The binder covers a patch of its target made of a loop, the helix that follows it, and the edges of nearby loops and strands. The target is a DUF3887 domain-containing protein from Prevotellaceae, and the binder is an antibody Fv. Both the structures and the outcomes are model predictions, untested by experiment.

Target sequence: MIELKHKKYIIGIVLFSALFMGCGQDHQARSLIKDFVKSDMSIEDFDILQWSDIQSAHFVSDSIIQVMRQRAVECRQVKPSTKYHQRTDDLKFIHVKYVTHKDTVKQTFYLDDAMTGIVSFKTD

Starting VH and VL sequences: VH: EVQLVESGGGLIQPGGSLRLSCAASGLTLSKYQISWVRQAPGKGLEWVSVLVTSGSTYYAGSVKGRFTISRDNSKNTLYLQMNSLRAEDTAVYYCARYDRKHGPDVWGQGTTVTVSS VL: DIQMTQSPSSLSASVGDRVTITCRASQSIGYQLNWYQQKPGKAPKLLIYAASLLFSGVPSRFSGSGSGTDFTLTISSLQPEDFATYYCQQLDSSTSFTFGPGTKVDIK

Numbering runs sequentially along each chain, without an antibody numbering scheme. Binder residues are marked VH or VL, and all others belong to the target.

At the start, both chains gather around the target's loop residue Phe59, beside His58. The helix presents Asp62, Ser63, Ile64, Val67 and Arg71, while Arg87, Asp89, Tyr110 and Lys122 lie nearby. Each step mutates the template, meaning the best design so far, and is compared with it.

## Step 1: VH position 98

With VH tyrosine 98 changed to arginine, the predicted grip on the target loosens. In CDR-H3, the tyrosine packs against Phe59 and hydrogen bonds to the backbone of Ser61. The arginine variant cannot be placed with confidence, so its contacts are unknown. A flexible, charged side chain is plausibly a poor substitute for a ring next to Phe59. The template keeps tyrosine.

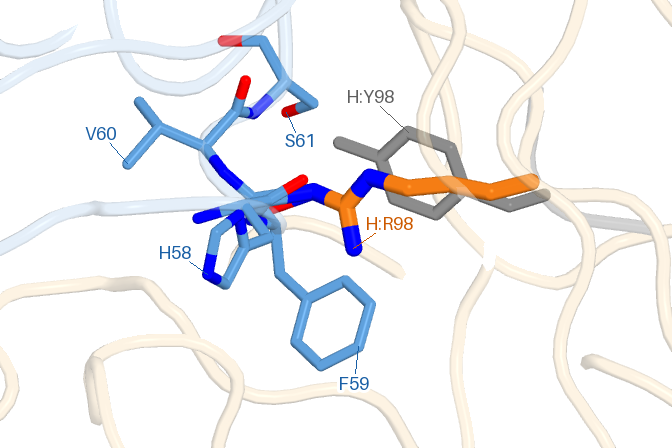
VH tyrosine 98 to arginine near His58, Phe59, Val60 and Ser61, with the old side chain gray, the new one orange and target residues blue. The close-ups each come from a single predicted structure, whose polar contacts are dashed; the text goes by what most predictions agree on, which may be fewer bonds.

## Step 2: VL position 97

Mutating VL phenylalanine 97 to tryptophan gives a binder predicted to outperform the template by a wide margin. Both residues pack against Phe59 from CDR-L3, so the partner is unchanged. The larger indole probably covers more of the target's ring and fills the space around it better. This variant becomes the template.

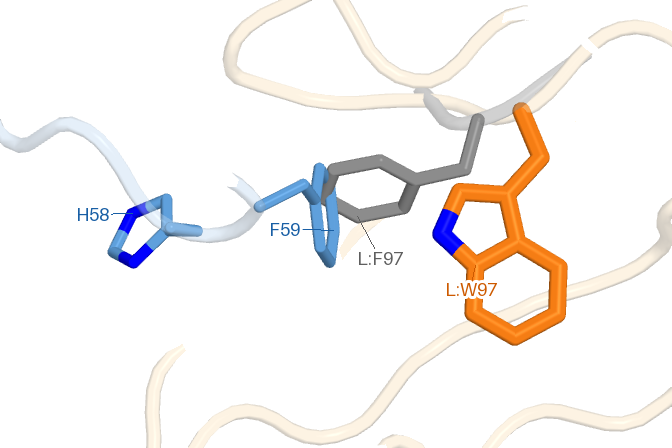
VL phenylalanine 97 to tryptophan, shown with His58 and Phe59.

## Step 3: VL position 31

Changing VL tyrosine 31 to arginine is predicted to weaken binding greatly. The CDR-L1 tyrosine lies against Val67 and Arg71 on the helix and hydrogen bonds to Arg71, whereas the arginine finds no lasting contact. The whole binder shifts: CDR-H2 picks up contacts with Ser56, Asp89 and Asp90, but contacts with His58 and Phe59 are lost. Removing the ring and bringing a positive charge toward Arg71 may both contribute. Tyrosine stays.

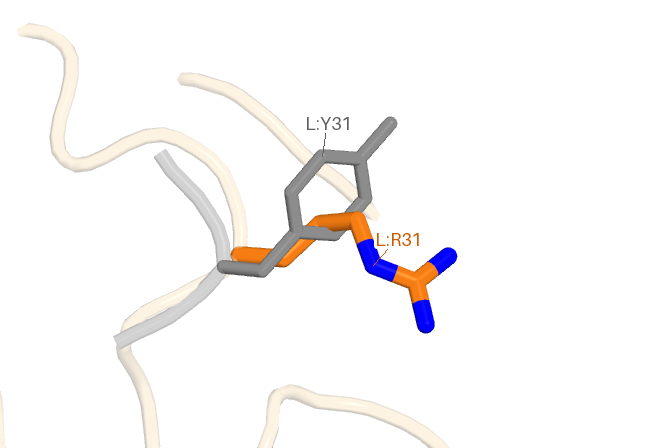
VL tyrosine 31 to arginine, with the old binder laid onto the new pose and no target residue near enough to draw.

## Step 4: VH position 101

The VH lysine 101 to proline mutant looks like a large step backward in predicted binding. Lysine hydrogen bonds to Ser63 through its backbone, and proline still bonds to Ser63, so the local contacts do not explain the loss. Farther away, VH Gln33 and VH Tyr58 lose contacts with His58, while VL gains some and loses another. Proline's constrained backbone may alter how CDR-H3 seats the binder. It is not carried forward.

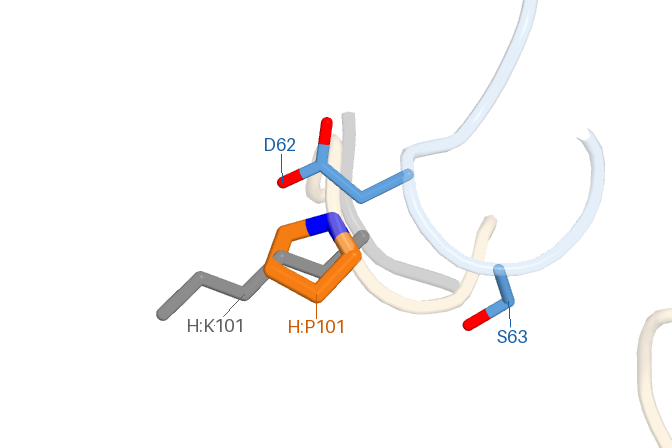
VH lysine 101 to proline, beside Asp62 and Ser63.

## Step 5: VH positions 98 and 101

Introducing VH tyrosine 98 to phenylalanine together with VH lysine 101 to serine increases predicted affinity. Phenylalanine keeps the packing on Phe59 but gives up the tyrosine's hydrogen bonds, which in this template reach the backbone of both Phe59 and Ser61. Serine preserves the backbone bond to Ser63. Meanwhile, VL Gln32 trades a bond to the Phe59 backbone for bonds to Tyr110 and Lys122.

The tyrosine's hydroxyl appears dispensable, although neither mutation can be credited alone. Both enter the template.

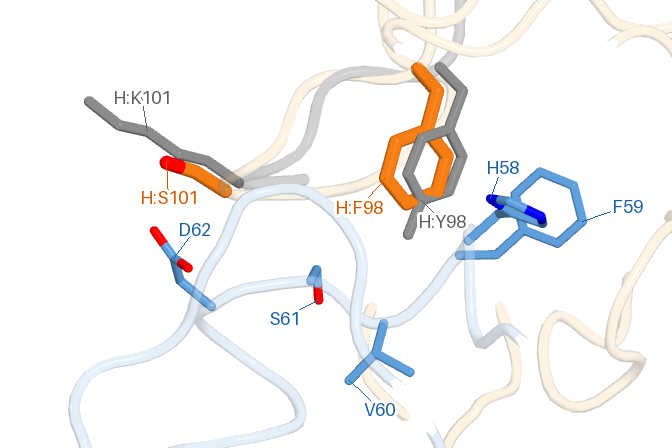
VH tyrosine 98 to phenylalanine and VH lysine 101 to serine, with the target segment from His58 to Asp62.

## Step 6: VH position 102

With VH histidine 102 changed to threonine, the modelled grip neither tightens nor loosens. Either side chain only grazes Ser61, which suggests that this CDR-H3 position contributes little directly. The neighbouring VH Ser101 gains a bond between its backbone and that of Ser63, without evident benefit. The template retains histidine.

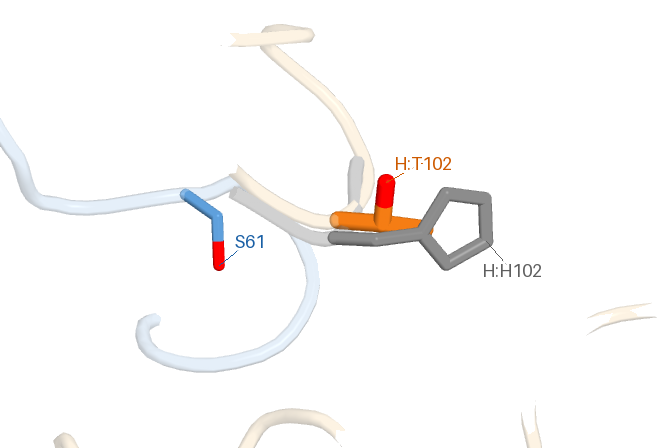
VH histidine 102 to threonine, next to Ser61.

## Step 7: VH position 101

Mutating VH serine 101 to glycine gives a binder predicted to perform like the template. The hydrogen bond to Ser63 comes from the binder's backbone and survives removal of the side chain. Taken with the proline result, this suggests that backbone geometry matters more here than side-chain contact. Serine remains.

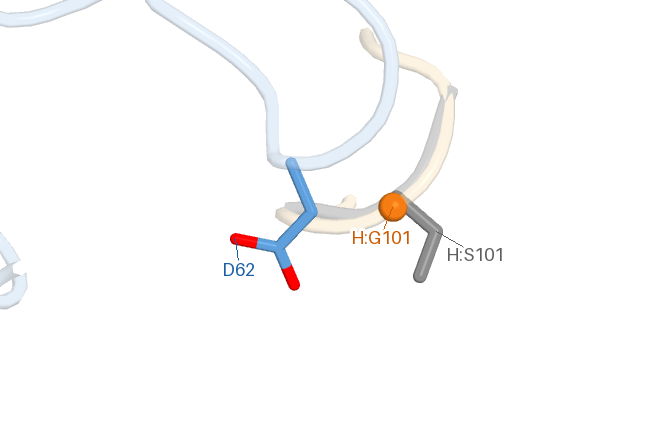
VH serine 101 to glycine, near Asp62.

## Step 8: VH position 54

Changing VH serine 54 to asparagine is predicted to leave binding about the same. The serine in CDR-H2 just brushes Asp90, and asparagine makes no persistent contact. A position at the rim probably has little to lose from one polar residue replacing another. The template is unchanged.

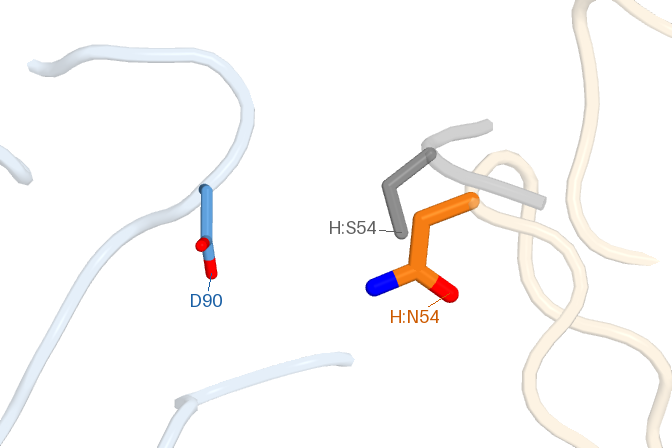
VH serine 54 to asparagine, shown with Asp90.

## Step 9: VH position 100 and VL position 95

The mutant combining VH arginine 100 to asparagine with VL threonine 95 to isoleucine looks like a setback for predicted binding. The arginine forms salt bridges with Asp62 and Asp89 and packs against Arg87 despite their like charges. Asparagine retains only the backbone bond to Asp62. VL position 95 has only glancing contact with Phe59 before and after.

Losing the salt bridges is the likelier cause, but the two mutations are not assessed separately. Neither is kept.

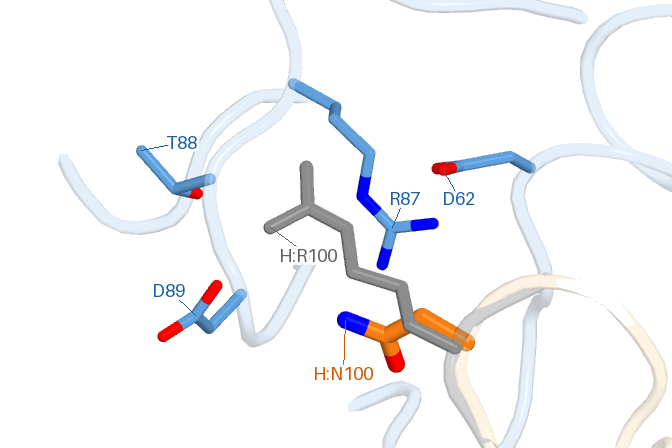
VH arginine 100 to asparagine, with Asp62, Arg87, Thr88 and Asp89.

## Step 10: VL position 50

Introducing VL alanine 50 to isoleucine lowers predicted affinity. The alanine in CDR-L2 rests on Ile64, and isoleucine reaches Ser63 as well. Some VH packing is added too, but VL Tyr31 loses its bond to Arg71, VH Tyr58 its bond to His58, and VH Gln33 its packing on Phe59. The branched side chain may be too bulky against the helix, displacing contacts elsewhere. Alanine stays.

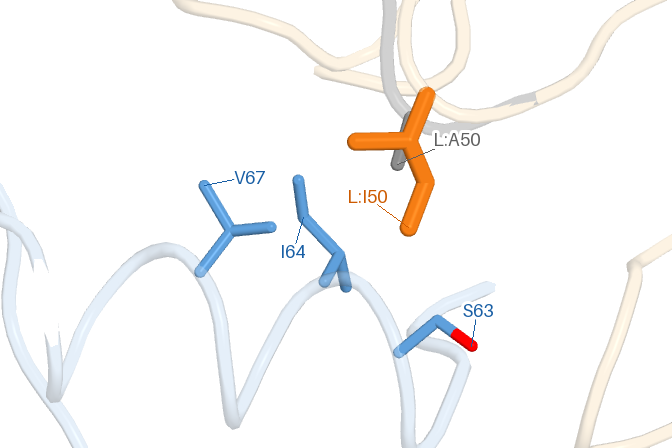
VL alanine 50 to isoleucine, against Ser63, Ile64 and Val67.

## Step 11: VL position 49

With VL tyrosine 49 changed to isoleucine, the predicted grip tightens. This framework tyrosine packs on Ser63, which the isoleucine hardly reaches. Elsewhere, VH Phe98 now packs on Ser61, VH Ser101 bonds backbone to backbone with Ser63, and VL Tyr31 reaches Met68. VL hydrogen bonds to Arg71, Lys122 and the Ser56 backbone disappear.

Removing the ring may let the binder settle more comfortably on the helix, so that less direct contact yields a better overall fit. The variant becomes the template.

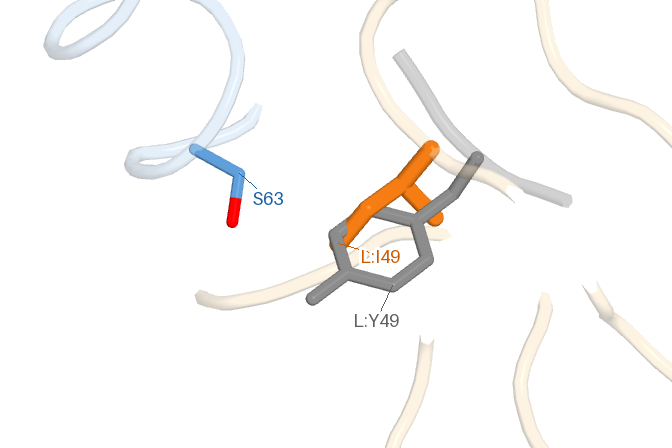
VL tyrosine 49 to isoleucine, beside Ser63.

## Step 12: VL positions 91 and 93

Pairing VL leucine 91 to aspartate with VL serine 93 to isoleucine gives a binder predicted to fall far short of the template. In CDR-L3, VL position 91 still packs on Phe59 and VL position 93 still only skims it. VL Gln32 loses its packing on Lys122, and VL Ser94 its bond to Gln55.

A carboxylate pressed against a nonpolar ring gives up water without finding a charged partner. That is a likely cost, though the isoleucine may share the blame. Both mutations are dropped.

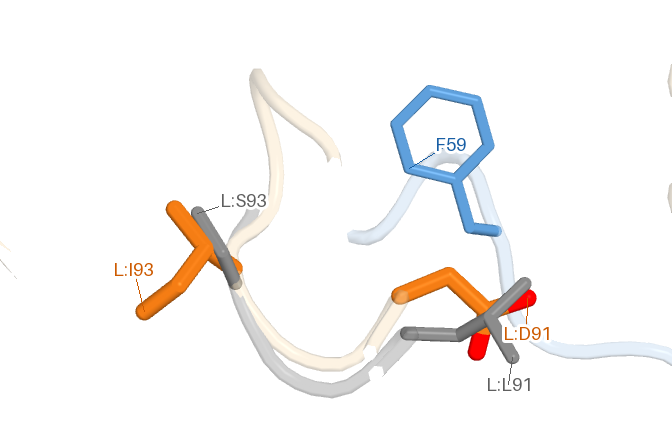
VL leucine 91 to aspartate and VL serine 93 to isoleucine, around Phe59.

## Step 13: VL position 97

Changing VL tryptophan 97 to tyrosine is predicted to weaken binding. Tyrosine still packs on Phe59 and adds both packing and a hydrogen bond with His58, while VH Gln33 loses its bond to the His58 backbone. Phenylalanine and tyrosine each fare worse than tryptophan, suggesting that the broad indole surface is worth more than the added polar contact. Tryptophan stays.

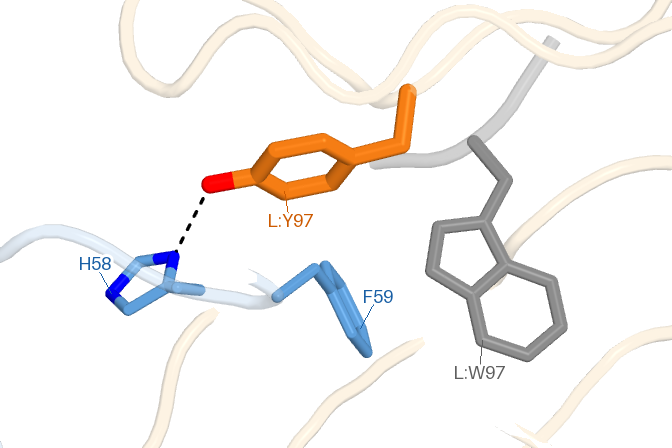
VL tryptophan 97 to tyrosine, with His58 and Phe59.

## Step 14: VL position 31

The VL tyrosine 31 to phenylalanine mutant looks like a step backward in predicted binding. Both rings pack on Val67, Met68 and Arg71, while VL Gln32 switches from packing on Lys122 to hydrogen bonding with it. The tyrosine's bond to Arg71 is already absent from this template, so the contacts offer no clear explanation. Tyrosine is retained.

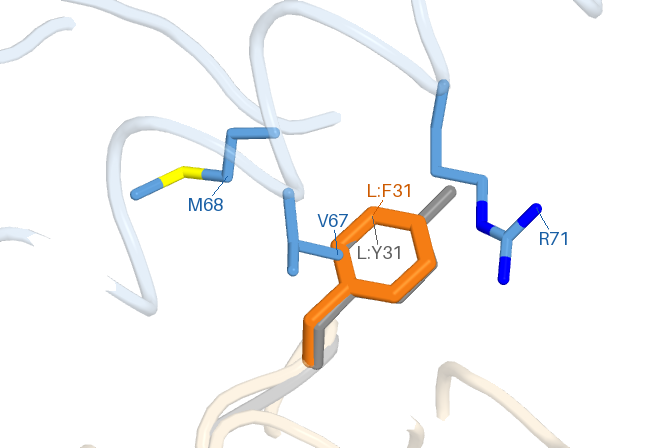
VL tyrosine 31 to phenylalanine, against Val67, Met68 and Arg71.

## What the predictions favor

The best design is the template from step 11, carrying VH Phe98, VH Ser101, VL Ile49 and VL Trp97. It is predicted to bind far better than the starting design, and its interface is modelled with confidence.

Final VH and VL sequences: VH: EVQLVESGGGLIQPGGSLRLSCAASGLTLSKYQISWVRQAPGKGLEWVSVLVTSGSTYYAGSVKGRFTISRDNSKNTLYLQMNSLRAEDTAVYYCARFDRSHGPDVWGQGTTVTVSS VL: DIQMTQSPSSLSASVGDRVTITCRASQSIGYQLNWYQQKPGKAPKLLIIAASLLFSGVPSRFSGSGSGTDFTLTISSLQPEDFATYYCQQLDSSTSWTFGPGTKVDIK

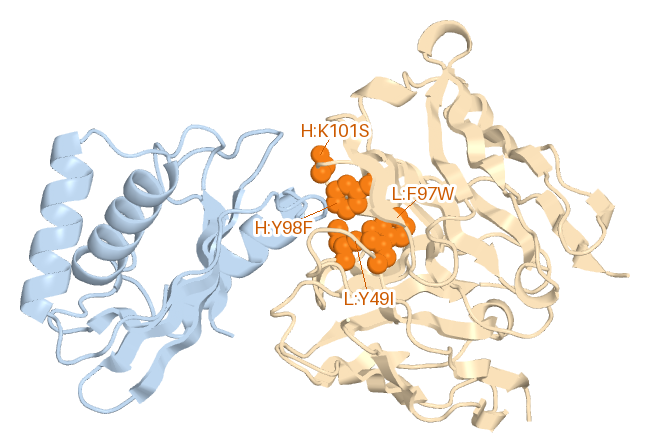
The whole final complex, with the target pale blue, the binder pale orange and side chains that differ from the start as orange spheres.

The predictions favor a nonpolar enclosure for the target's Phe59, built from tryptophan at VL 97, phenylalanine at VH 98, leucine at VL 91 and the unvaried VH Val50. Variants that put a charge in this enclosure fare worse, as does a smaller ring at VL 97.

Along the helix, they favor tyrosine at VL 31 over either arginine or phenylalanine, a small alanine at VL 50, and isoleucine over tyrosine at VL 49. Extra bulk near Ser63 and Ile64 appears best avoided.

Charge seems most useful where it has a partner: VH Arg100 meets Asp62 and Asp89, and the unvaried VL Asp92 meets Lys122. VH 101 holds Ser63 through its backbone and accepts serine or glycine, but proline is disfavored. VH 54 and VH 102 tolerate the polar replacements tried, with no predicted gain.